# Mutating a nanobody against a DUF2283 domain-containing protein

The target is a DUF2283 domain-containing protein: MAEVAELSKVVRTLPALVSALGQNQIFLHYDDEADILYINFNDTPVEADDSELTDDDLIIRYLSGKIVGITMLNARGKSN

The starting nanobody, numbered sequentially rather than by an antibody scheme: QVQLVESGGGLVQAGGSLRLSCAVSGRTSSSYYVGWFRQAPGKEREFVAGILERDGVTYVADSAKGRFTISRDNAKNSVYLQMDSLKPEDTALYYCAAAKRITSLRNVPPSEMEYWGQGTQVTVSS

Co-folded model of the target and the binder:
Amino acid sequence: MAEVAELSKVVRTLPALVSALGQNQIFLHYDDEADILYINFNDTPVEADDSELTDDDLIIRYLSGKIVGITMLNARGKSN
Amino acid sequence: QVQLVESGGGLVQAGGSLRLSCAVSGRTSSSYYVGWFRQAPGKEREFVAGILERDGVTYVADSAKGRFTISRDNAKNSVYLQMDSLKPEDTALYYCAAAKRITSLRNVPPSEMEYWGQGTQVTVSS
């Protein structure tokens, strides 16, 4: 029950994310070994020409000023 | 077994350029973090630049920012370090290293690397 409730809360945030970025598709690839979540808006990853690293280990990837992907390090995170 | 082989080191005048190459073989994962590290005489091994192979995201240490560029060519299983505007303080043994996981893209500690190359010497004369 708590696990399903947490999942529902997370899934409910996805429409706002894709809408805010002007997208109607989202592709996720989780690399379990690396704990990296790759978020893309095309089924074939777009090569970026610039990137921005946030203080919370998100990398925002750009092509010609438009966001084409987000890479999340430590996706499951660690308490510490 | 992942193996890393560096090449492209040598002697160059200050202000010159070199391109280092790292050939990566023996992969058991679909993507690695690949980094360049260097060790000058009497100094600890330090992070220079790194790249996530899957999406090409890079980070370059502050000491090399604007002068060094890291790139990869996945078709050739290679990672490159283009070094421009070289200074005598860039003189060091340069290592390629790889890991499946890192905790941050900034200033990756050598202890997080799982596989190391043998190193290639870069010497910058004044």
């Amino acid at each position: 029950m708590a696990e399903v409730a947490e999942l529902s809360k997370v899934v409910r945030t996805l429409p706002a994310l894709v809408s805010a970025l002007g997208q109607n598709q989202i592709f996720l690839h989780y690399d379990d070994e690396a704990d990296i979540l790759y978020i893309n808006f095309n089924d074939t990853p777009v090569e970026a020409d610039d990137s921005e690293l946030t203080d919370d280990d998100l990398i925002i990837r750009y092509l010609s000023g438009k966001i084409v992907g987000i890479t999340m390090l430590n996706a499951r995170g660690k308490s510490n | 077994q992942v193996q890393l082989v560096e090449s492209g080191g040598g002697l160059v005048q200050a202000g010159g350029s070199l391109r280092l190459s790292c050939a990566v073989s023996g992969r058991t994962s679909s993507s690695y973090y690949v980094g360049w590290f260097r060790q000058a005489p009497g100094k600890e091994r330090e992070f220079v630049a790194g790249i996530l192979e899957r999406d090409g995201v890079t980070y370059v240490a502050d000491s090399a920012k604007g002068r060094f560029t890291i790139s990869r060519d996945n078709a050739k299983n290679s990672v490159y370090l283009q070094m421009d505007s070289l200074k005598p303080e860039d003189t060091a043994l340069y290592y390629c290293a790889a890991a499946k996981r890192i905790t941050s893209l900034r200033n990756v500690p050598p202890s997080e690397m799982e596989y190391w190359g043998q190193g290639t010497q870069v010497t910058v004369s004044s």

Nothing here is measured; every structure and outcome is a computed prediction.

## Variant 1: p.Arg54Met + p.Leu105Tyr

In the binder, CDR2's Arg54 rests against target His29 and Tyr38, and CDR3's Leu105 against target Ile59. Carrying both mutations, the nanobody is predicted to bind less well, so the start remains the working design. No reliable pose emerges to show which mutation is responsible.

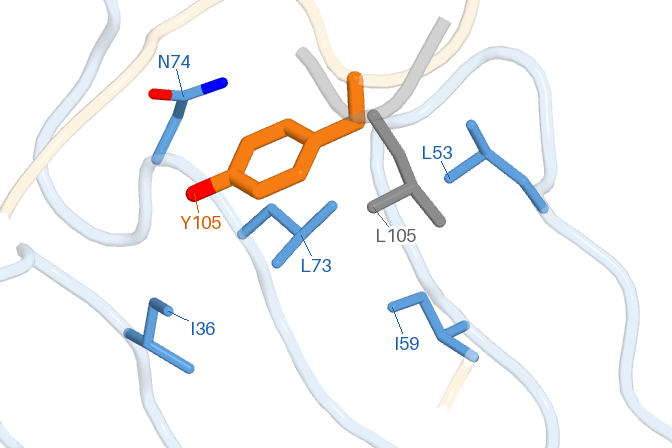
p.Leu105Tyr, with the old side chain gray, the new one orange, and target residues including Ile59 and Leu73 blue. These views use one predicted model apiece and draw its polar contacts as dashes; the text follows the consensus of the predictions, so the two can differ.

## Variant 2: p.Asp55Glu + p.Arg101Ser + p.Thr103Ser

Binder Asp55 in CDR2 contacts target Tyr38, Arg61 and Thr71. In CDR3, Arg101 forms a salt bridge with target Asp35, and both it and the Thr103 backbone hydrogen-bond to target Asn74. There is reason to expect weaker binding from this set. The complex is uncertain, but serine cannot replace arginine's charge or reach, which may contribute.

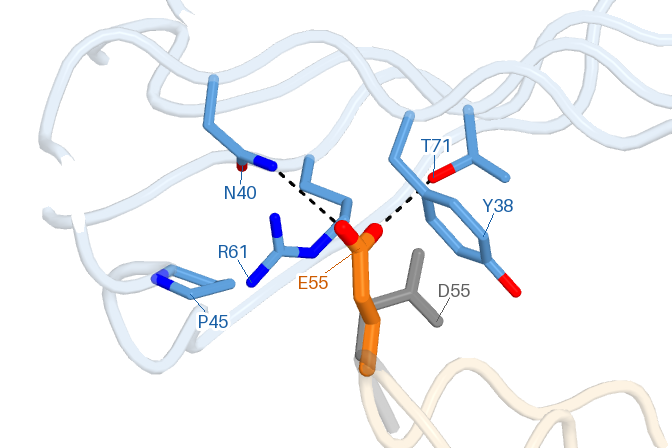
p.Asp55Glu with target Tyr38, Arg61 and Thr71.

## Variant 3: p.Arg101Leu

Only binder Arg101 changes, the residue touching target Ala34, Asp35 and Asn74. The complex is likely looser than with the working design. No dependable pose is found, but leucine's hydrocarbon side chain can make neither salt bridge nor hydrogen bond, suggesting that those polar links matter.

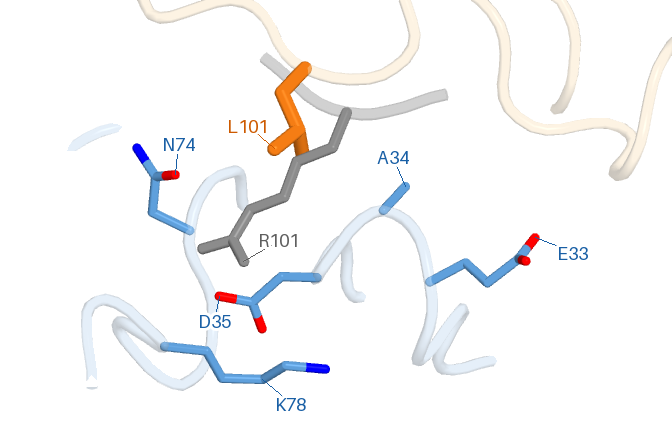
p.Arg101Leu with target Ala34, Asp35 and Asn74.

## Variant 4: p.Ser104Pro

Ser104 in CDR3 only grazes target Asp57 and Leu73. With proline here, predicted binding is severely impaired, and the binder cannot be placed confidently. Proline restricts the backbone and removes its amide hydrogen, so a distorted loop is a plausible cause.

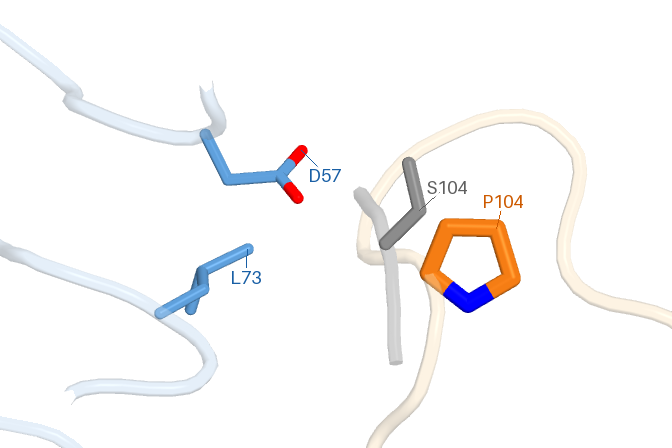
p.Ser104Pro overlaid on the earlier pose, with target Asp57 and Leu73.

## Variant 5: p.Leu52Ile + p.Arg54Ala + p.Arg106Ile

CDR2's Leu52 brushes target Ile36, Thr71 and Leu73, while its neighbor Arg54 covers target His29 and Tyr38. CDR3's Arg106 leans on target Leu53 and hydrogen-bonds to its backbone. Expect these mutations to weaken binding greatly. Without a trustworthy pose, losing both arginines' contacts is only a possible explanation.

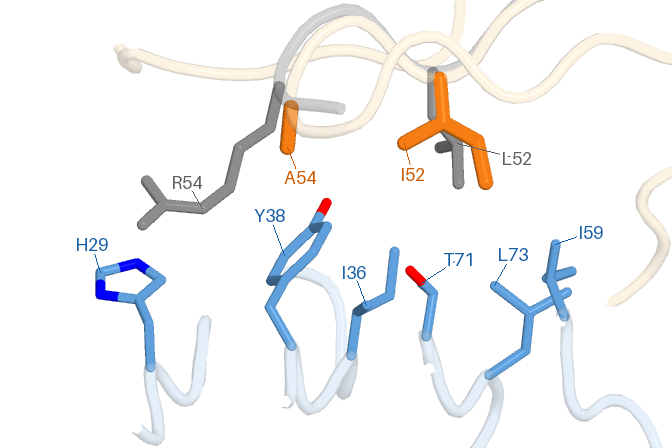
p.Leu52Ile + p.Arg54Ala overlaid on the earlier pose, with target His29, Ile36 and Tyr38.

## Variant 6: p.Leu52Trp + p.Arg54His

Rings replace binder Leu52, near target Ile36, and binder Arg54, on target His29 and Tyr38. A looser complex is predicted, with its geometry unresolved. Tryptophan may be too bulky here, though its effect cannot be separated from the histidine's.

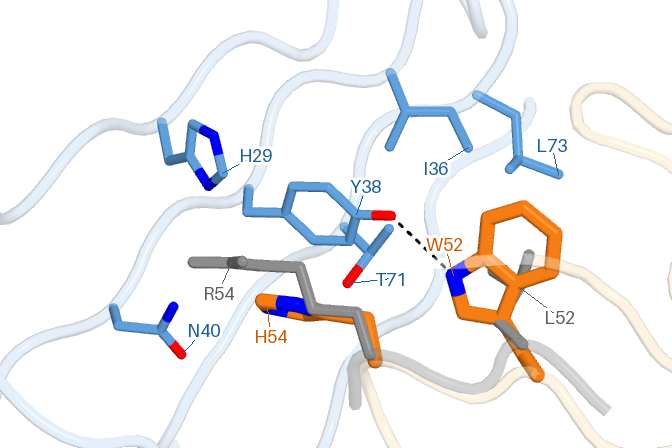
p.Leu52Trp + p.Arg54His with target His29, Ile36 and Tyr38.

## Variant 7: p.Leu52Phe + p.Leu105Met + p.Arg106Leu

These binder positions lie by target Ile36, Ile59 and Leu53, respectively. Bearing all three mutations, the binder is computed to bind far worse and has no convincing pose. Offering hydrophobic side chains to a hydrophobic surface is apparently not enough.

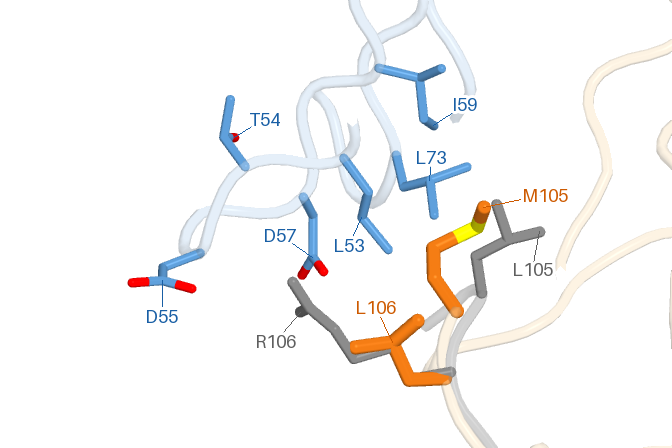
p.Leu105Met + p.Arg106Leu overlaid on the earlier pose, with target Leu53 and Ile59.

## Variant 8: p.Arg101Ile

A branched hydrocarbon replaces binder Arg101, the partner of target Asp35. Binding is expected to weaken, so the starting sequence is still the working design. The pose is unreliable, but the agreement with leucine points to the missing charge and hydrogen bonding.

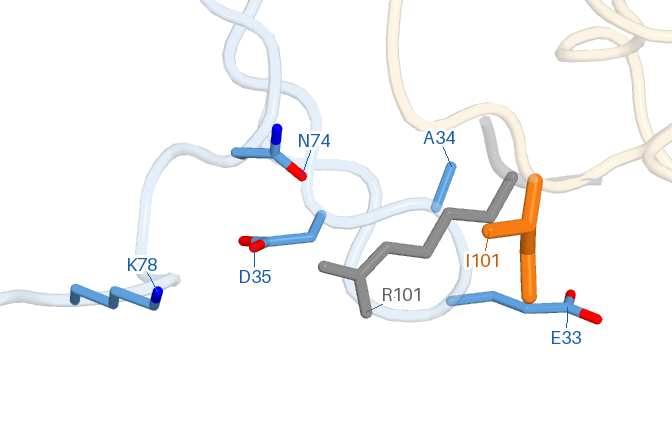
p.Arg101Ile with target Ala34, Asp35 and Asn74.

## Variant 9: p.Tyr33Gln + p.Arg54Phe + p.Leu105Phe

CDR1's Tyr33 has no steady contact, binder Arg54 meets target His29 and Tyr38, and binder Leu105 meets target Ile59. The modelled complex is tighter, and this becomes the working design.

Phe54 keeps both partners and adds target Pro45, suggesting that this ring-rich patch suits an aromatic. Phe105 stays on target Ile59, and Gln33 lightly touches the surface around target Ile36. The hydrogen bond to target Glu33 passes from binder Ser29 to Ser30. No single mutation can take the credit.

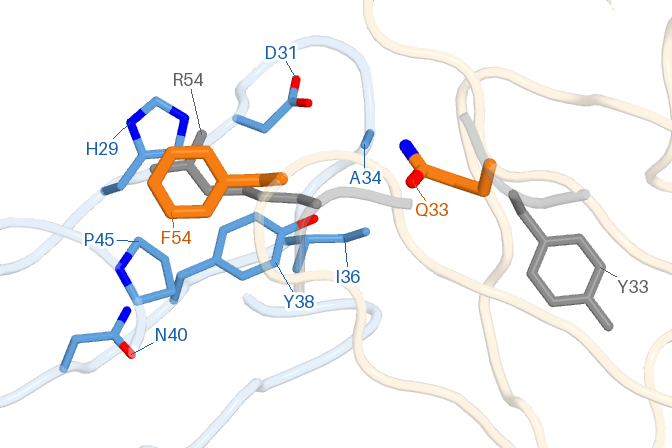
p.Tyr33Gln + p.Arg54Phe with target His29, Ile36, Tyr38 and Pro45.

## Variant 10: p.Ser30Thr + p.Thr58Pro

CDR1's Ser30 hydrogen-bonds to target Glu33, and CDR2's Thr58 just reaches target Ser51. With this pair, predicted binding falls sharply and no pose is credible. Proline may disrupt the CDR2 backbone, although the threonine could also contribute.

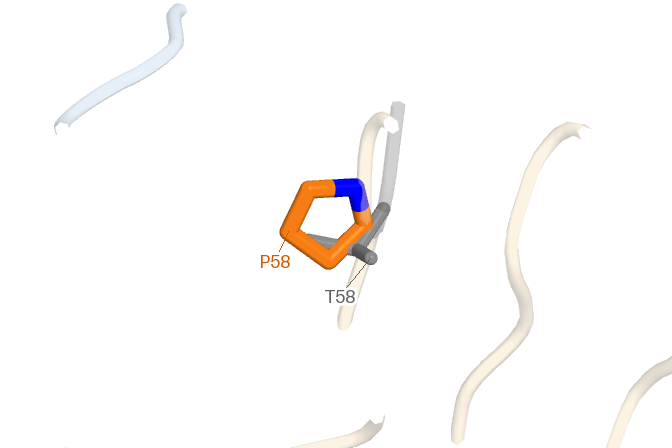
p.Thr58Pro overlaid on the earlier pose, with no target residue close enough to draw.

## Variant 11: p.Phe54Leu + p.Tyr59Ile

In CDR2, Phe54 spans target His29, Tyr38 and Pro45, and Tyr59 rests on target Leu53. There is reason to expect weaker binding. Binder Leu54 retains only target Tyr38, and the new isoleucine finds no steady partner. The smaller side chains probably cover too little surface.

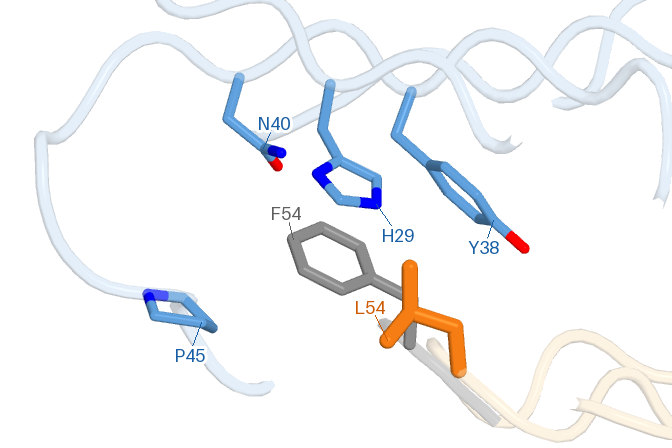
p.Phe54Leu with target His29, Tyr38 and Pro45.

## Variant 12: p.Tyr59Trp

Binder Tyr59, on target Leu53, now changes alone. The complex is predicted to tighten, and the mutation joins the working design. Trp59 lies against target Ile59, while binder Gln33, Ile102 and Phe105 gain packing with target Ile36, Leu73 and Leu53, respectively. The larger ring seems to improve the fit over these hydrophobic strands.

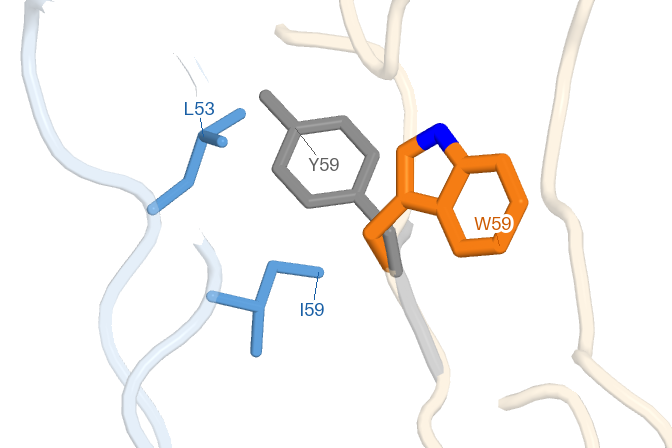
p.Tyr59Trp with target Leu53 and Ile59.

## Variant 13: p.Arg101Ser + p.Ser111Glu

Binder Arg101 now pairs with target Asp35 and hydrogen-bonds to target Asn74 and the Lys78 backbone. CDR3's Ser111 has no lasting contact. Carrying these mutations, the binder is heavily impaired in predicted binding. Ser101 merely skims target Ala34, and Glu111 engages nothing. The lost arginine is the likelier cause, given variants 3 and 8.

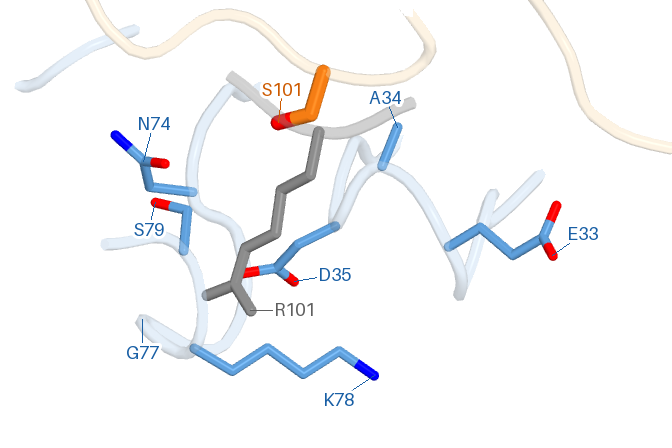
p.Arg101Ser with target Ala34, Asp35, Asn74 and Lys78.

## Variant 14: p.Thr103Lys + p.Ser104Thr

Binder Thr103 brushes target Asp57, Leu73 and Asn74, and binder Ser104 now hydrogen-bonds to target Asp57. This pair is expected to weaken binding. Lys103 hydrogen-bonds to target Asn74 and Lys78, but Thr104 loses serine's bond and binder Arg101 releases target Asn74. Those losses may outweigh the gains.

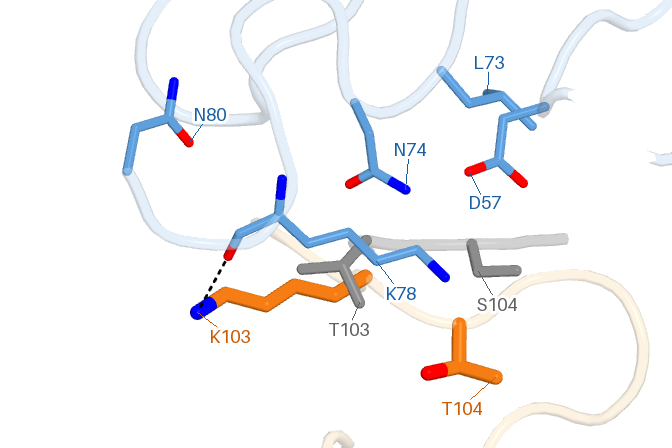
p.Thr103Lys + p.Ser104Thr with target Asp57, Asn74 and Lys78.

## Variant 15: p.Val57Ala + p.Thr103Lys

CDR2's Val57 sits against target Ile59 and Arg61, while binder Thr103 makes only glancing contact around target Asn74. The computed complex is tighter, making this the working design.

Ala57 keeps both partners, and the Lys103 backbone bonds to target Asn74. Binder Asp55 gains a backbone hydrogen bond to target Arg61, and binder Arg106 a salt bridge to the target's own Asp55. Alanine may let CDR2 settle closer. Since variant 14 also has Lys103, the difference presumably comes from adding Ala57, keeping Ser104, or both.

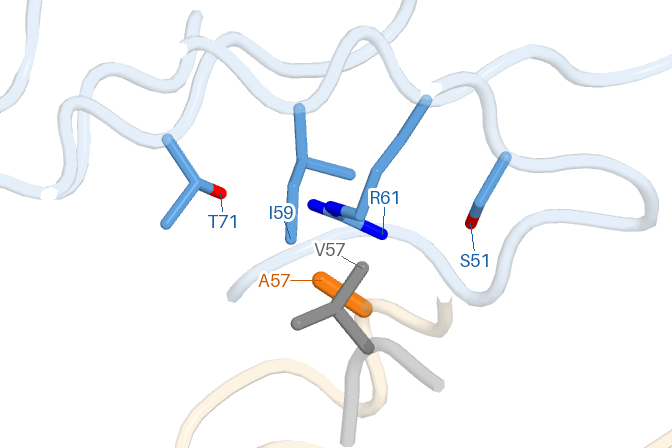
p.Val57Ala with target Ile59 and Arg61.

## Variant 16: p.Asp55Glu + p.Phe105Leu + p.Arg106Glu

Binder Asp55 pairs with target Arg61, binder Phe105 now touches target Leu73, and binder Arg106 contacts target Leu53, Thr54 and Asp55. With these mutations, the binder is predicted to bind much worse. Glu55 keeps the salt bridge and Leu105 finds additional partners, but Glu106 disengages. Repulsion from target Asp55 is a reasonable suspect, though the charge reversal is not tested alone.

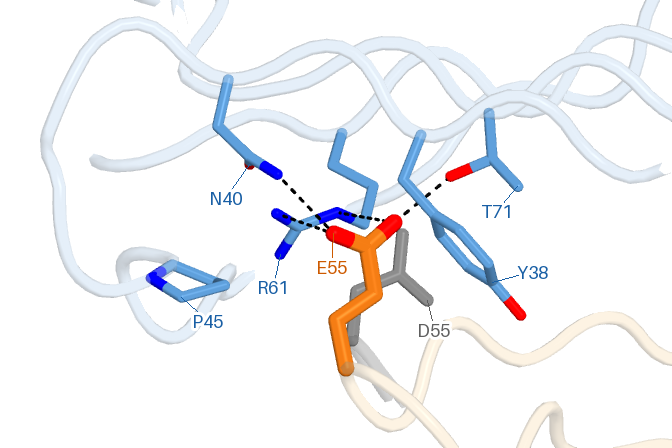
p.Asp55Glu with target Tyr38, Asn40, Arg61 and Thr71.

## Variant 17: p.Ser30Tyr + p.Lys100His + p.Lys103Ser

Binder Ser30 grazes target Glu33, with which CDR3's Lys100 forms a salt bridge, and binder Lys103 bonds to target Asn74. Expect weaker binding here. Tyr30 has no steady contact, Ser103 preserves the backbone bond, and His100 trades the salt bridge for a hydrogen bond. Histidine is mostly neutral, so it may suit this acidic loop less well.

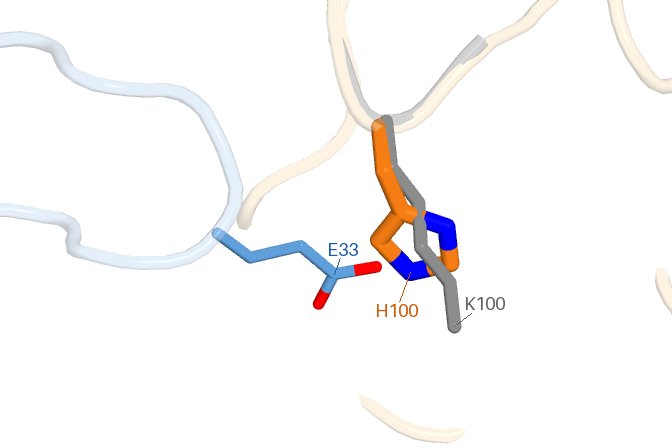
p.Lys100His with target Glu33.

## What this target wants

The best design is variant 15, predicted to bind far better than the start through p.Tyr33Gln + p.Arg54Phe + p.Val57Ala + p.Tyr59Trp + p.Thr103Lys + p.Leu105Phe.

Its sequence: QVQLVESGGGLVQAGGSLRLSCAVSGRTSSSYQVGWFRQAPGKEREFVAGILEFDGATWVADSAKGRFTISRDNAKNSVYLQMDSLKPEDTALYYCAAAKRIKSFRNVPPSEMEYWGQGTQVTVSS

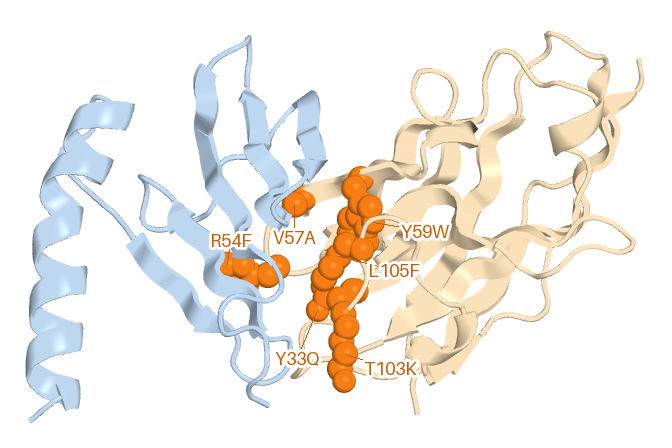
The final complex, with the target pale blue, the binder pale orange and mutated side chains as orange spheres.

The predictions favor aromatics over the target's strands: binder Phe54 on target His29, Tyr38 and nearby Pro45, binder Trp59 on target Leu53 and Ile59, and binder Phe105 on target Leu73. Only the tryptophan's benefit is isolated. A small alanine suffices at binder position 57.

Around that core, they favor complementary charges, with binder Lys100, Arg101 and Arg106 facing target Glu33, Asp35 and Asp55, and binder Asp55 facing target Arg61. Arg101 has the clearest support.

They disfavor replacing that arginine or putting proline at binder position 104. On evidence from combined mutations only, they also discourage proline at 58, smaller aliphatic side chains at 54 and 59, bulky rings at 52 and a negative charge at 106.